A minibinder against a Hyphomicrobiales twin-arginine translocation pathway signal protein

The starting design was a 63-residue minibinder that laid two helices across a loop-rich surface of its target, a twin-arginine translocation pathway signal protein from Hyphomicrobiales. All structures were generated by modelling, and all effects on binding were predicted from them rather than measured.

Target sequence, possibly a single domain: MLARRALLTSLAAAVLAGCQTTALTAPPVAIGAVRVDTAPLAAKGQSATAALIKPMLERELASLRTAGGGRGATLQVSVTGLYLTSYAGGQAATLGNDTLESEAVLVGADGREIARYPILAIMSPSFGGAWYRPDVNQRRVEALVGSNAQWIRRAVGG

Starting binder: QISPEETYLIKQEAKNIFLAFKKQPGTADLALDDLQIIADDFPDNKEINEVSRELMEEIRRRQ

In silico complex, binder last:
Amino acid sequence: MLARRALLTSLAAAVLAGCQTTALTAPPVAIGAVRVDTAPLAAKGQSATAALIKPMLERELASLRTAGGGRGATLQVSVTGLYLTSYAGGQAATLGNDTLESEAVLVGADGREIARYPILAIMSPSFGGAWYRPDVNQRRVEALVGSNAQWIRRAVGG
Amino acid sequence: QISPEETYLIKQEAKNIFLAFKKQPGTADLALDDLQIIADDFPDNKEINEVSRELMEEIRRRQ
């Protein structure tokens, strides 16, 4: 009984690692279109930031599209969470991290889901740089989007 | 013309950017850009420029 439970615990851990490894080693899927949906952020009252993120993330992911594009999969990215931690510039230490949550879904030309990748970008708020500038929060968002896109590219490109 | 207190806070922010880079080394380009902006914003403040450029050089060495 105890040995069976220990094996099941070990298998559960191996399954989680195997899922990540399988997603990272999967053959590349040709991507014909990229769609970014920031409606979940707008629904949470973050419409201005949602409007900034959508074109930034589209630009960061544009290189994933193949030339000619029409018969490839669609990469659908839903941006589901944004958190900018409390931040006062010039403090000796940060109070936490900024985060950007998305979910990247590959949908085949036949409309079936091929793969689904939950993505969490985590960045120091200090990458907003000069807090005294009016664009500091936009720069924090830019850092998060760049990181989120990097993780998406890694996930879908193998 | 910023105060000595403001100078201290801006120098501390430059150090915070460097600490963030050390915790996430793949962020060198972000950190260098942020430090360059700080240096450019205070071209006549020797203390800020010296700290910013010293930290930029250290980031470049660690790449």

On the binder's first helix, Leu9, Ile10 and Glu13 gathered around target Trp131, while Glu13 and Asn16 formed hydrogen bonds to the target loop running from Tyr87 to Gln91. Binder Gln24, between the helices, bonded to the target backbone, and binder Ala20, Thr27 and Leu30 lay against target Phe127. From the second helix, Asp33 and Asp34 formed salt bridges with target Arg139, as did Asp41 with target Arg133. Each variant was made from the best design so far, the incumbent, and compared with it.

1. Asn16Ile was predicted to bind far worse than the starting design. The asparagine had formed a hydrogen bond to the backbone of target Gln91, which the hydrocarbon side chain of isoleucine cannot do. The variant could not be placed reliably on the target, suggesting that this polar contact helped to seat the first helix.

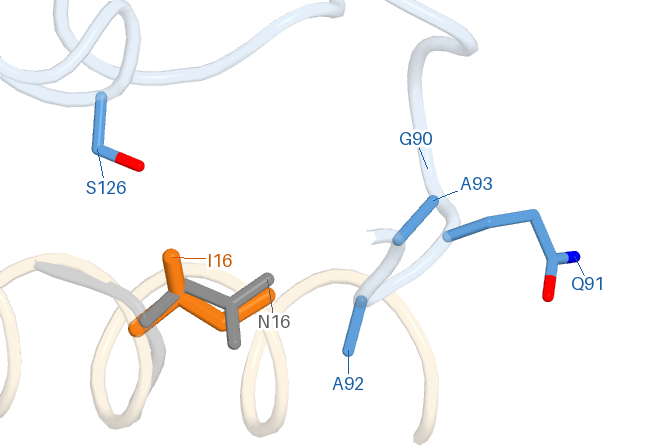
Asn16Ile, with the old side chain in gray, the new one in orange, and target residues including Gly90, Gln91 and Ala92 in blue. Throughout, dashed lines are the polar contacts of just the one model drawn; the description keeps to bonds found in a majority of the models.

2. Ile17Ser/Ile38Trp came out far behind in the prediction. Binder Ile17 had rested against target Ser126 and Gly129, and Ile38 against target Ala130; the variant had no dependable binding geometry. Serine may have left a gap, or tryptophan may have crowded a closely fitting loop, but the effects were not separated.

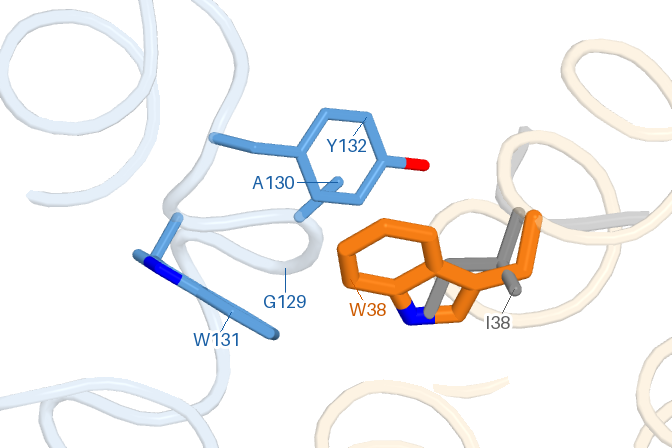
Ile38Trp beside target Gly129 through Tyr132, with the variant superimposed on the earlier design's pose.

3. Glu6Phe/Lys22Leu outperformed the starting design in silico and became the incumbent. Glu6 had made no lasting contact, whereas phenylalanine reached target Trp131 and Tyr132, and binder Glu13 also gained a contact with target Gly89. Position 22 had no steady partner before or after. Added aromatic packing is the likeliest explanation, although an indirect contribution from leucine cannot be excluded.

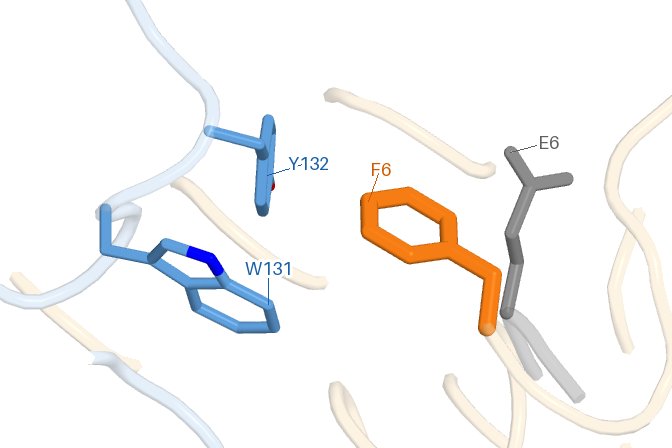
Glu6Phe with target Trp131 and Tyr132.

4. With Glu13Asn, predicted binding was much weaker. Glutamate had hydrogen-bonded to target Tyr87 and the Gly90 backbone; the shorter, neutral asparagine bonded instead to the backbone of target Gly129 and Trp131. Binder Gln12 and Ile38 also lost their respective contacts with target Gly90 and Ala130. The new bonds apparently could not make up for releasing the Tyr87 loop.

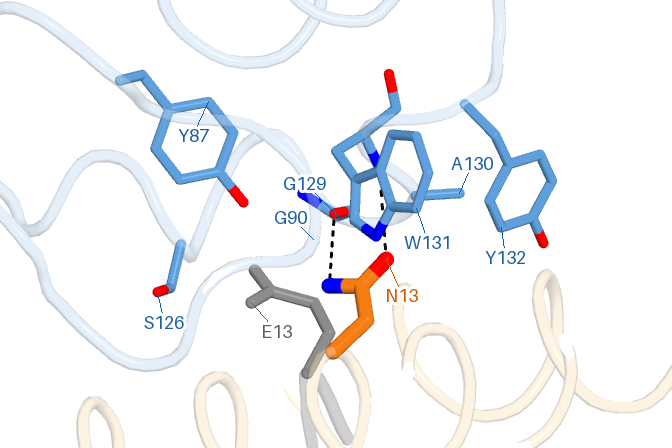
Glu13Asn among target residues including Tyr87, Gly90, Gly129 and Trp131.

5. Ile37Trp was computed to be strongly unfavorable. Isoleucine had leaned on target Arg133, the salt-bridge partner of binder Asp41. A bulky indole may have disturbed that arrangement, although the variant's placement was too uncertain to reveal a particular clash.

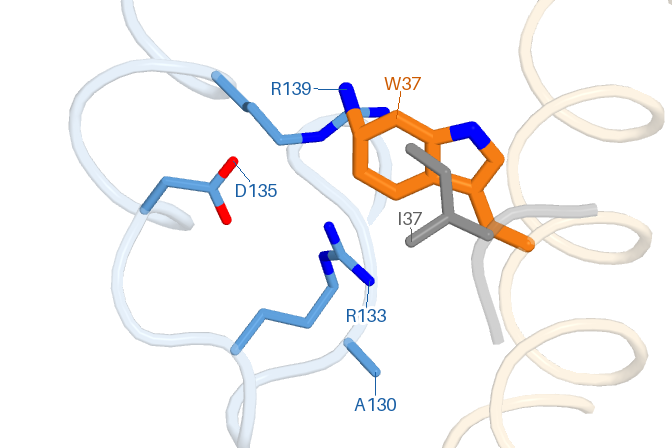
Ile37Trp with target Ala130, Arg133, Asp135 and Arg139.

6. Leu30Phe/Phe42His underperformed the incumbent in silico by a wide margin. Binder Leu30 had touched target Phe127 and Ala143, and Phe42, just beyond the second helix, had met target Tyr132. No well-defined complex emerged. A rigid ring might have fitted poorly at position 30, or the more polar histidine might have been a poorer partner for the tyrosine.

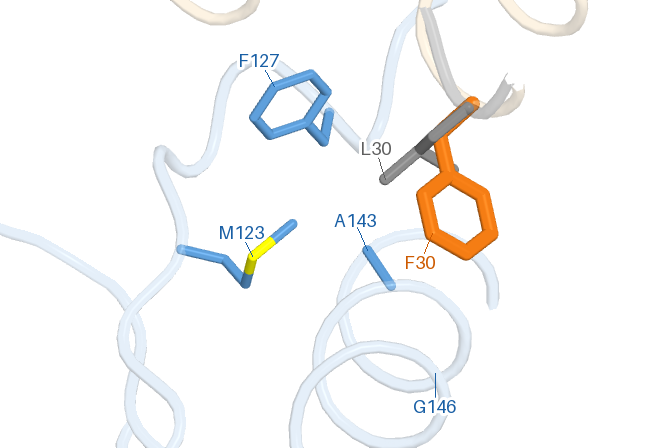
Leu30Phe near target Met123, Phe127 and Ala143, with the variant laid over the earlier design's pose.

7. Leu9Gly/Ile38Ala was predicted to bind much worse. Leu9 had covered target Gly90 and Trp131, and Ile38 had met target Ala130. Both replacements removed nonpolar surface, and glycine also tends to loosen a helix. Either change could explain why the variant found no convincing position on the target.

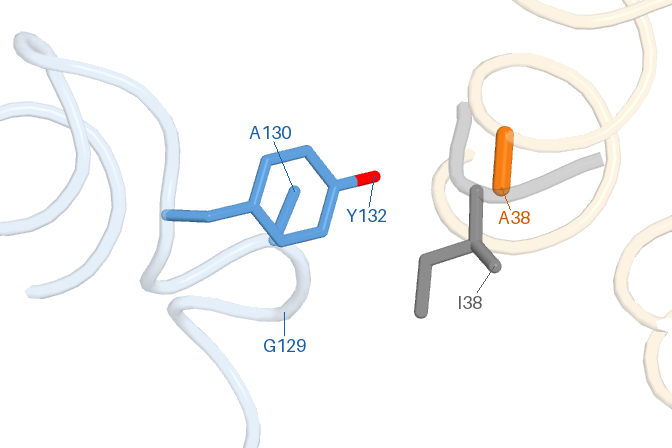
Ile38Ala near target Gly129, Ala130 and Tyr132, with the variant set onto the earlier design's pose.

8. Leu9Thr fell far behind the incumbent in the prediction. Threonine is shorter and more polar than leucine, and its branch next to the backbone suits a helix less well. The new contacts were uncertain, but this single replacement suggested that leucine's reach toward target Gly90 and Trp131, or its support of the helix, mattered.

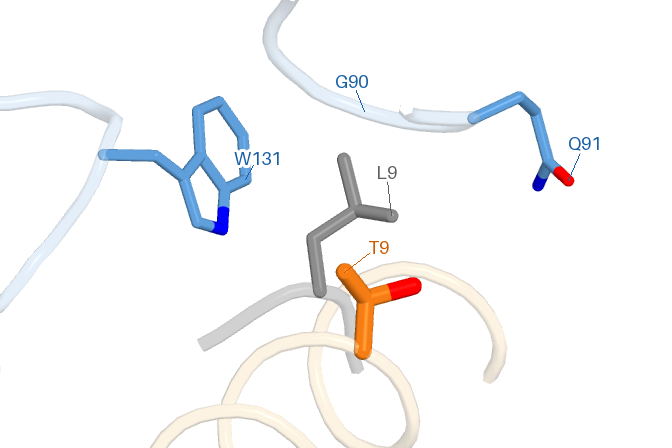
Leu9Thr with target Gly90, Gln91 and Trp131.

9. For Ile17Val/Gln24Asp, predicted binding was far weaker. Gln24 had bonded to the backbone of target Ile122 and Ser124 while touching Met123. Aspartate is shorter and lacks the amide that can donate hydrogen bonds, and valine trimmed the side chain facing target Ser126 and Gly129. The modelled complex was unreliable, and either replacement could have been responsible.

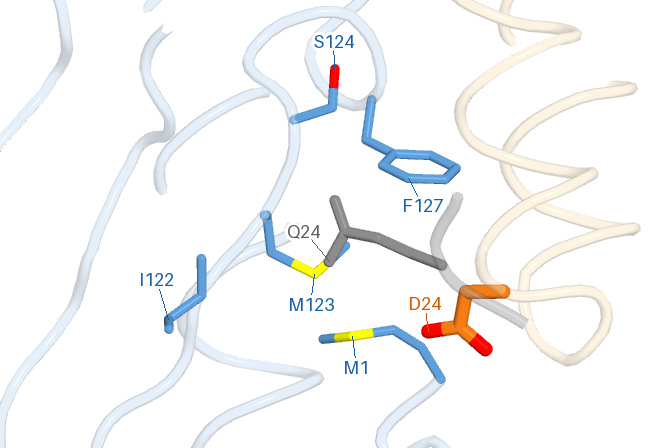
Gln24Asp near target Ile122, Met123, Ser124 and Phe127.

10. Ile10Val/Asp34Asn came out ahead in the prediction, and both replacements were carried forward. Valine kept the contact with target Trp131 but lost that with Tyr132. Asparagine gave up the salt bridge to target Arg139, remained against Gly129 and formed a hydrogen bond to the Phe127 backbone. A neutral side chain may have been easier to bury there, though neither replacement was tested alone.

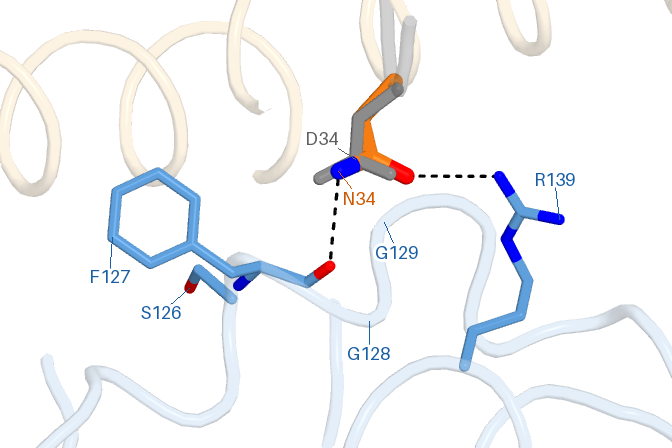
Asp34Asn with target Ser126 through Gly129 and Arg139.

11. Glu13Asp/Ile38Val was computed to be highly unfavorable. Aspartate retained the hydrogen bond to target Tyr87, but lost those that glutamate had made in the incumbent to target Ser126 and the Gly90 backbone. Val38 left target Ala130 and only grazed Tyr132, while binder Val10 lost touch with target Trp131. Each new side chain was one carbon shorter, which suggested that similar chemistry was insufficient without the same reach.

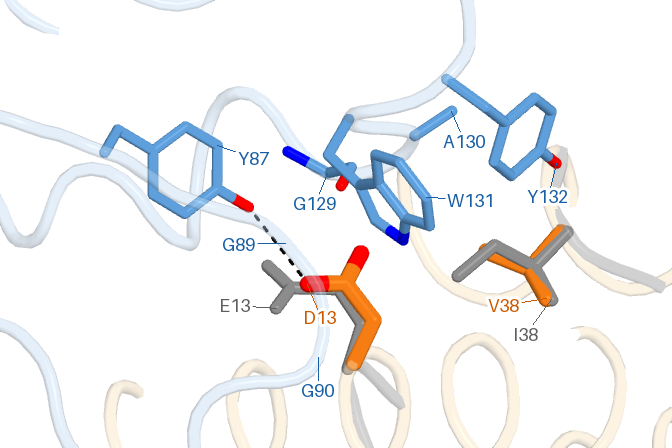
Glu13Asp/Ile38Val among target residues including Tyr87, Gly90, Ala130, Trp131 and Tyr132.

12. In silico, Glu13His/Leu30Met greatly underperformed the incumbent. Histidine still bonded to target Tyr87 and lay against Ser126, Ala130 and Trp131, but the hydrogen bonds to Gly90 and Ser126 disappeared. Methionine kept target Phe127 and exchanged Ala143 for Met123. Elsewhere in the binder, Asn34 rearranged its contacts, and Val10 and Gln12 lost theirs. As in the other variants at position 13, losing the Gly90 bond was a plausible cause, although methionine may have contributed.

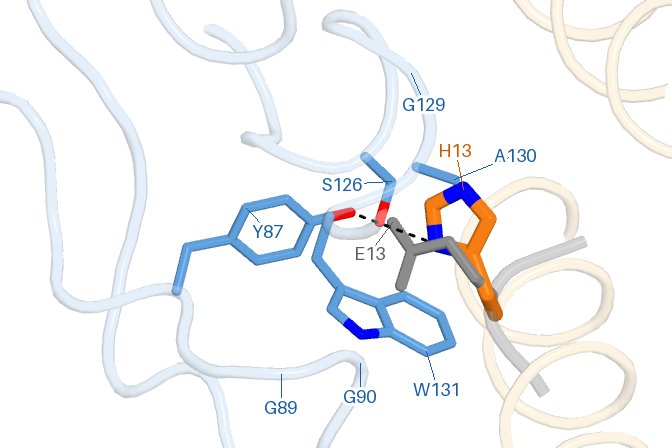
Glu13His near target Tyr87, Gly90, Ser126, Ala130 and Trp131.

13. Asn34Leu was predicted to bind better and became the incumbent. Leucine traded the hydrogen bond to the backbone of target Phe127 for nonpolar contact with that residue, while staying against Gly129. Binder Val10 also regained target Tyr132. Despite the nearby target Arg139, this patch appeared to reward hydrophobic cover, and leucine's preference for helices may have helped.

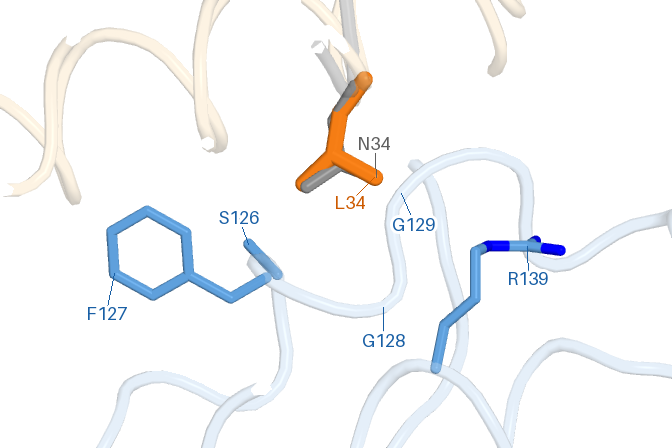
Asn34Leu with target Ser126 through Gly129 and Arg139.

14. Asn16Thr/Asp41Tyr came out a long way behind in the prediction. Asn16 had bonded to the backbone of target Gln91, while Asp41 had both hydrogen-bonded to target Tyr132 and paired with Arg133. Threonine may have been too short for the first role, and tyrosine lacked the charge for the salt bridge. No trustworthy arrangement was found for the variant.

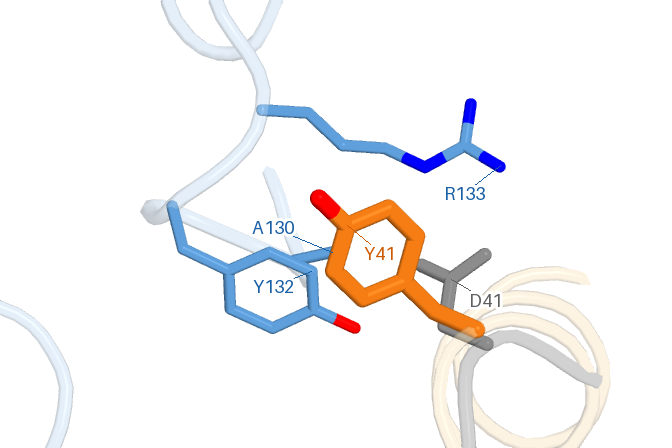
Asp41Tyr near target Ala130, Tyr132 and Arg133, with the Asn16Thr/Asp41Tyr variant superimposed on the earlier design's pose.

15. Gln24His/Asp41Tyr made predicted binding much weaker. The charge facing target Arg133 was again removed, and histidine's ring may not have reproduced glutamine's bonds to the backbone of target Ile122 and Ser124. The variant's contacts could not be established. Its shared replacement with the preceding variant cast suspicion on Asp41Tyr without isolating it.

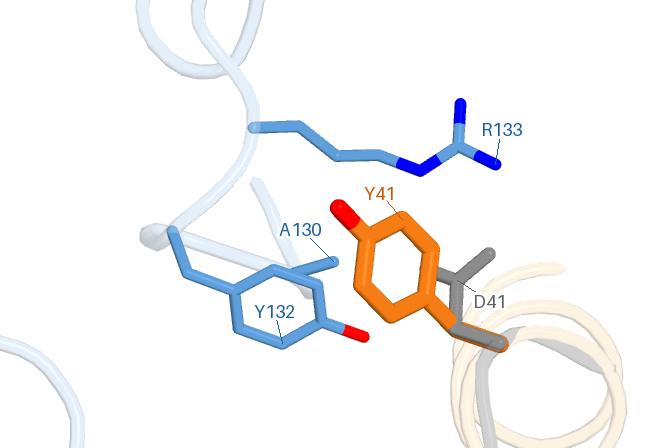
Asp41Tyr near target Ala130, Tyr132 and Arg133, with the Gln24His/Asp41Tyr variant superimposed on the earlier design's pose.

16. Asp41Glu was predicted to bind far worse. Glutamate preserved the charge and added only a methylene group, yet the binder no longer settled into a clear position. Engaging target Tyr132 and Arg133 together probably depended on the spacing that aspartate provided.

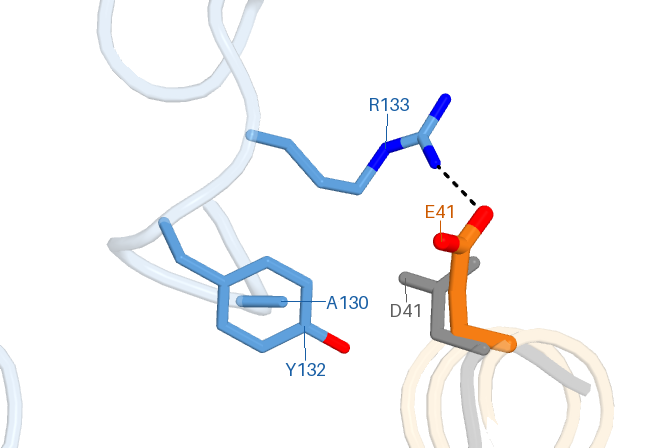
Asp41Glu with target Ala130, Tyr132 and Arg133.

The best design overall was variant 13, which carried Glu6Phe/Ile10Val/Lys22Leu/Asp34Leu relative to the starting design and was predicted to bind far better than it.

Final binder: QISPEFTYLVKQEAKNIFLAFLKQPGTADLALDLLQIIADDFPDNKEINEVSRELMEEIRRRQ

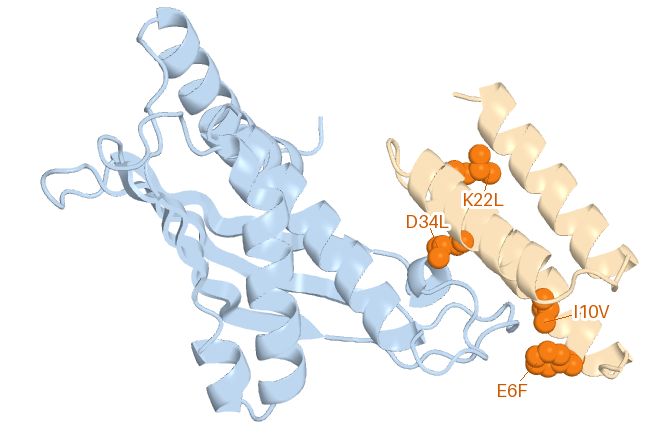
The final complex, with the target in pale blue, the binder in pale orange, and side chains that differ from the start as orange spheres.

The predictions favored nonpolar cover over two aromatic patches of this target. Around target Trp131 and Tyr132, that meant phenylalanines at binder positions 6 and 42, leucine at 9 and a branched aliphatic residue at 10. Along target Ser126 to Ala130, it meant leucines at binder positions 30 and 34 and isoleucines at 17 and 38. Of these, only Leu9 and Leu34 were supported by single replacements. The best design had no salt bridge to target Arg139.

The predictions also favored polar side chains of particular lengths: binder Glu13 for target Tyr87 and the Gly90 backbone, Asn16 for the target's Gln91 backbone, Asp41 for target Tyr132 and Arg133 and, on evidence from paired replacements, Gln24 for the backbone of target Ile122 and Ser124. They disfavored resizing these anchors even with the charge preserved, shrinking Leu9, and introducing tryptophan at position 37 or possibly 38.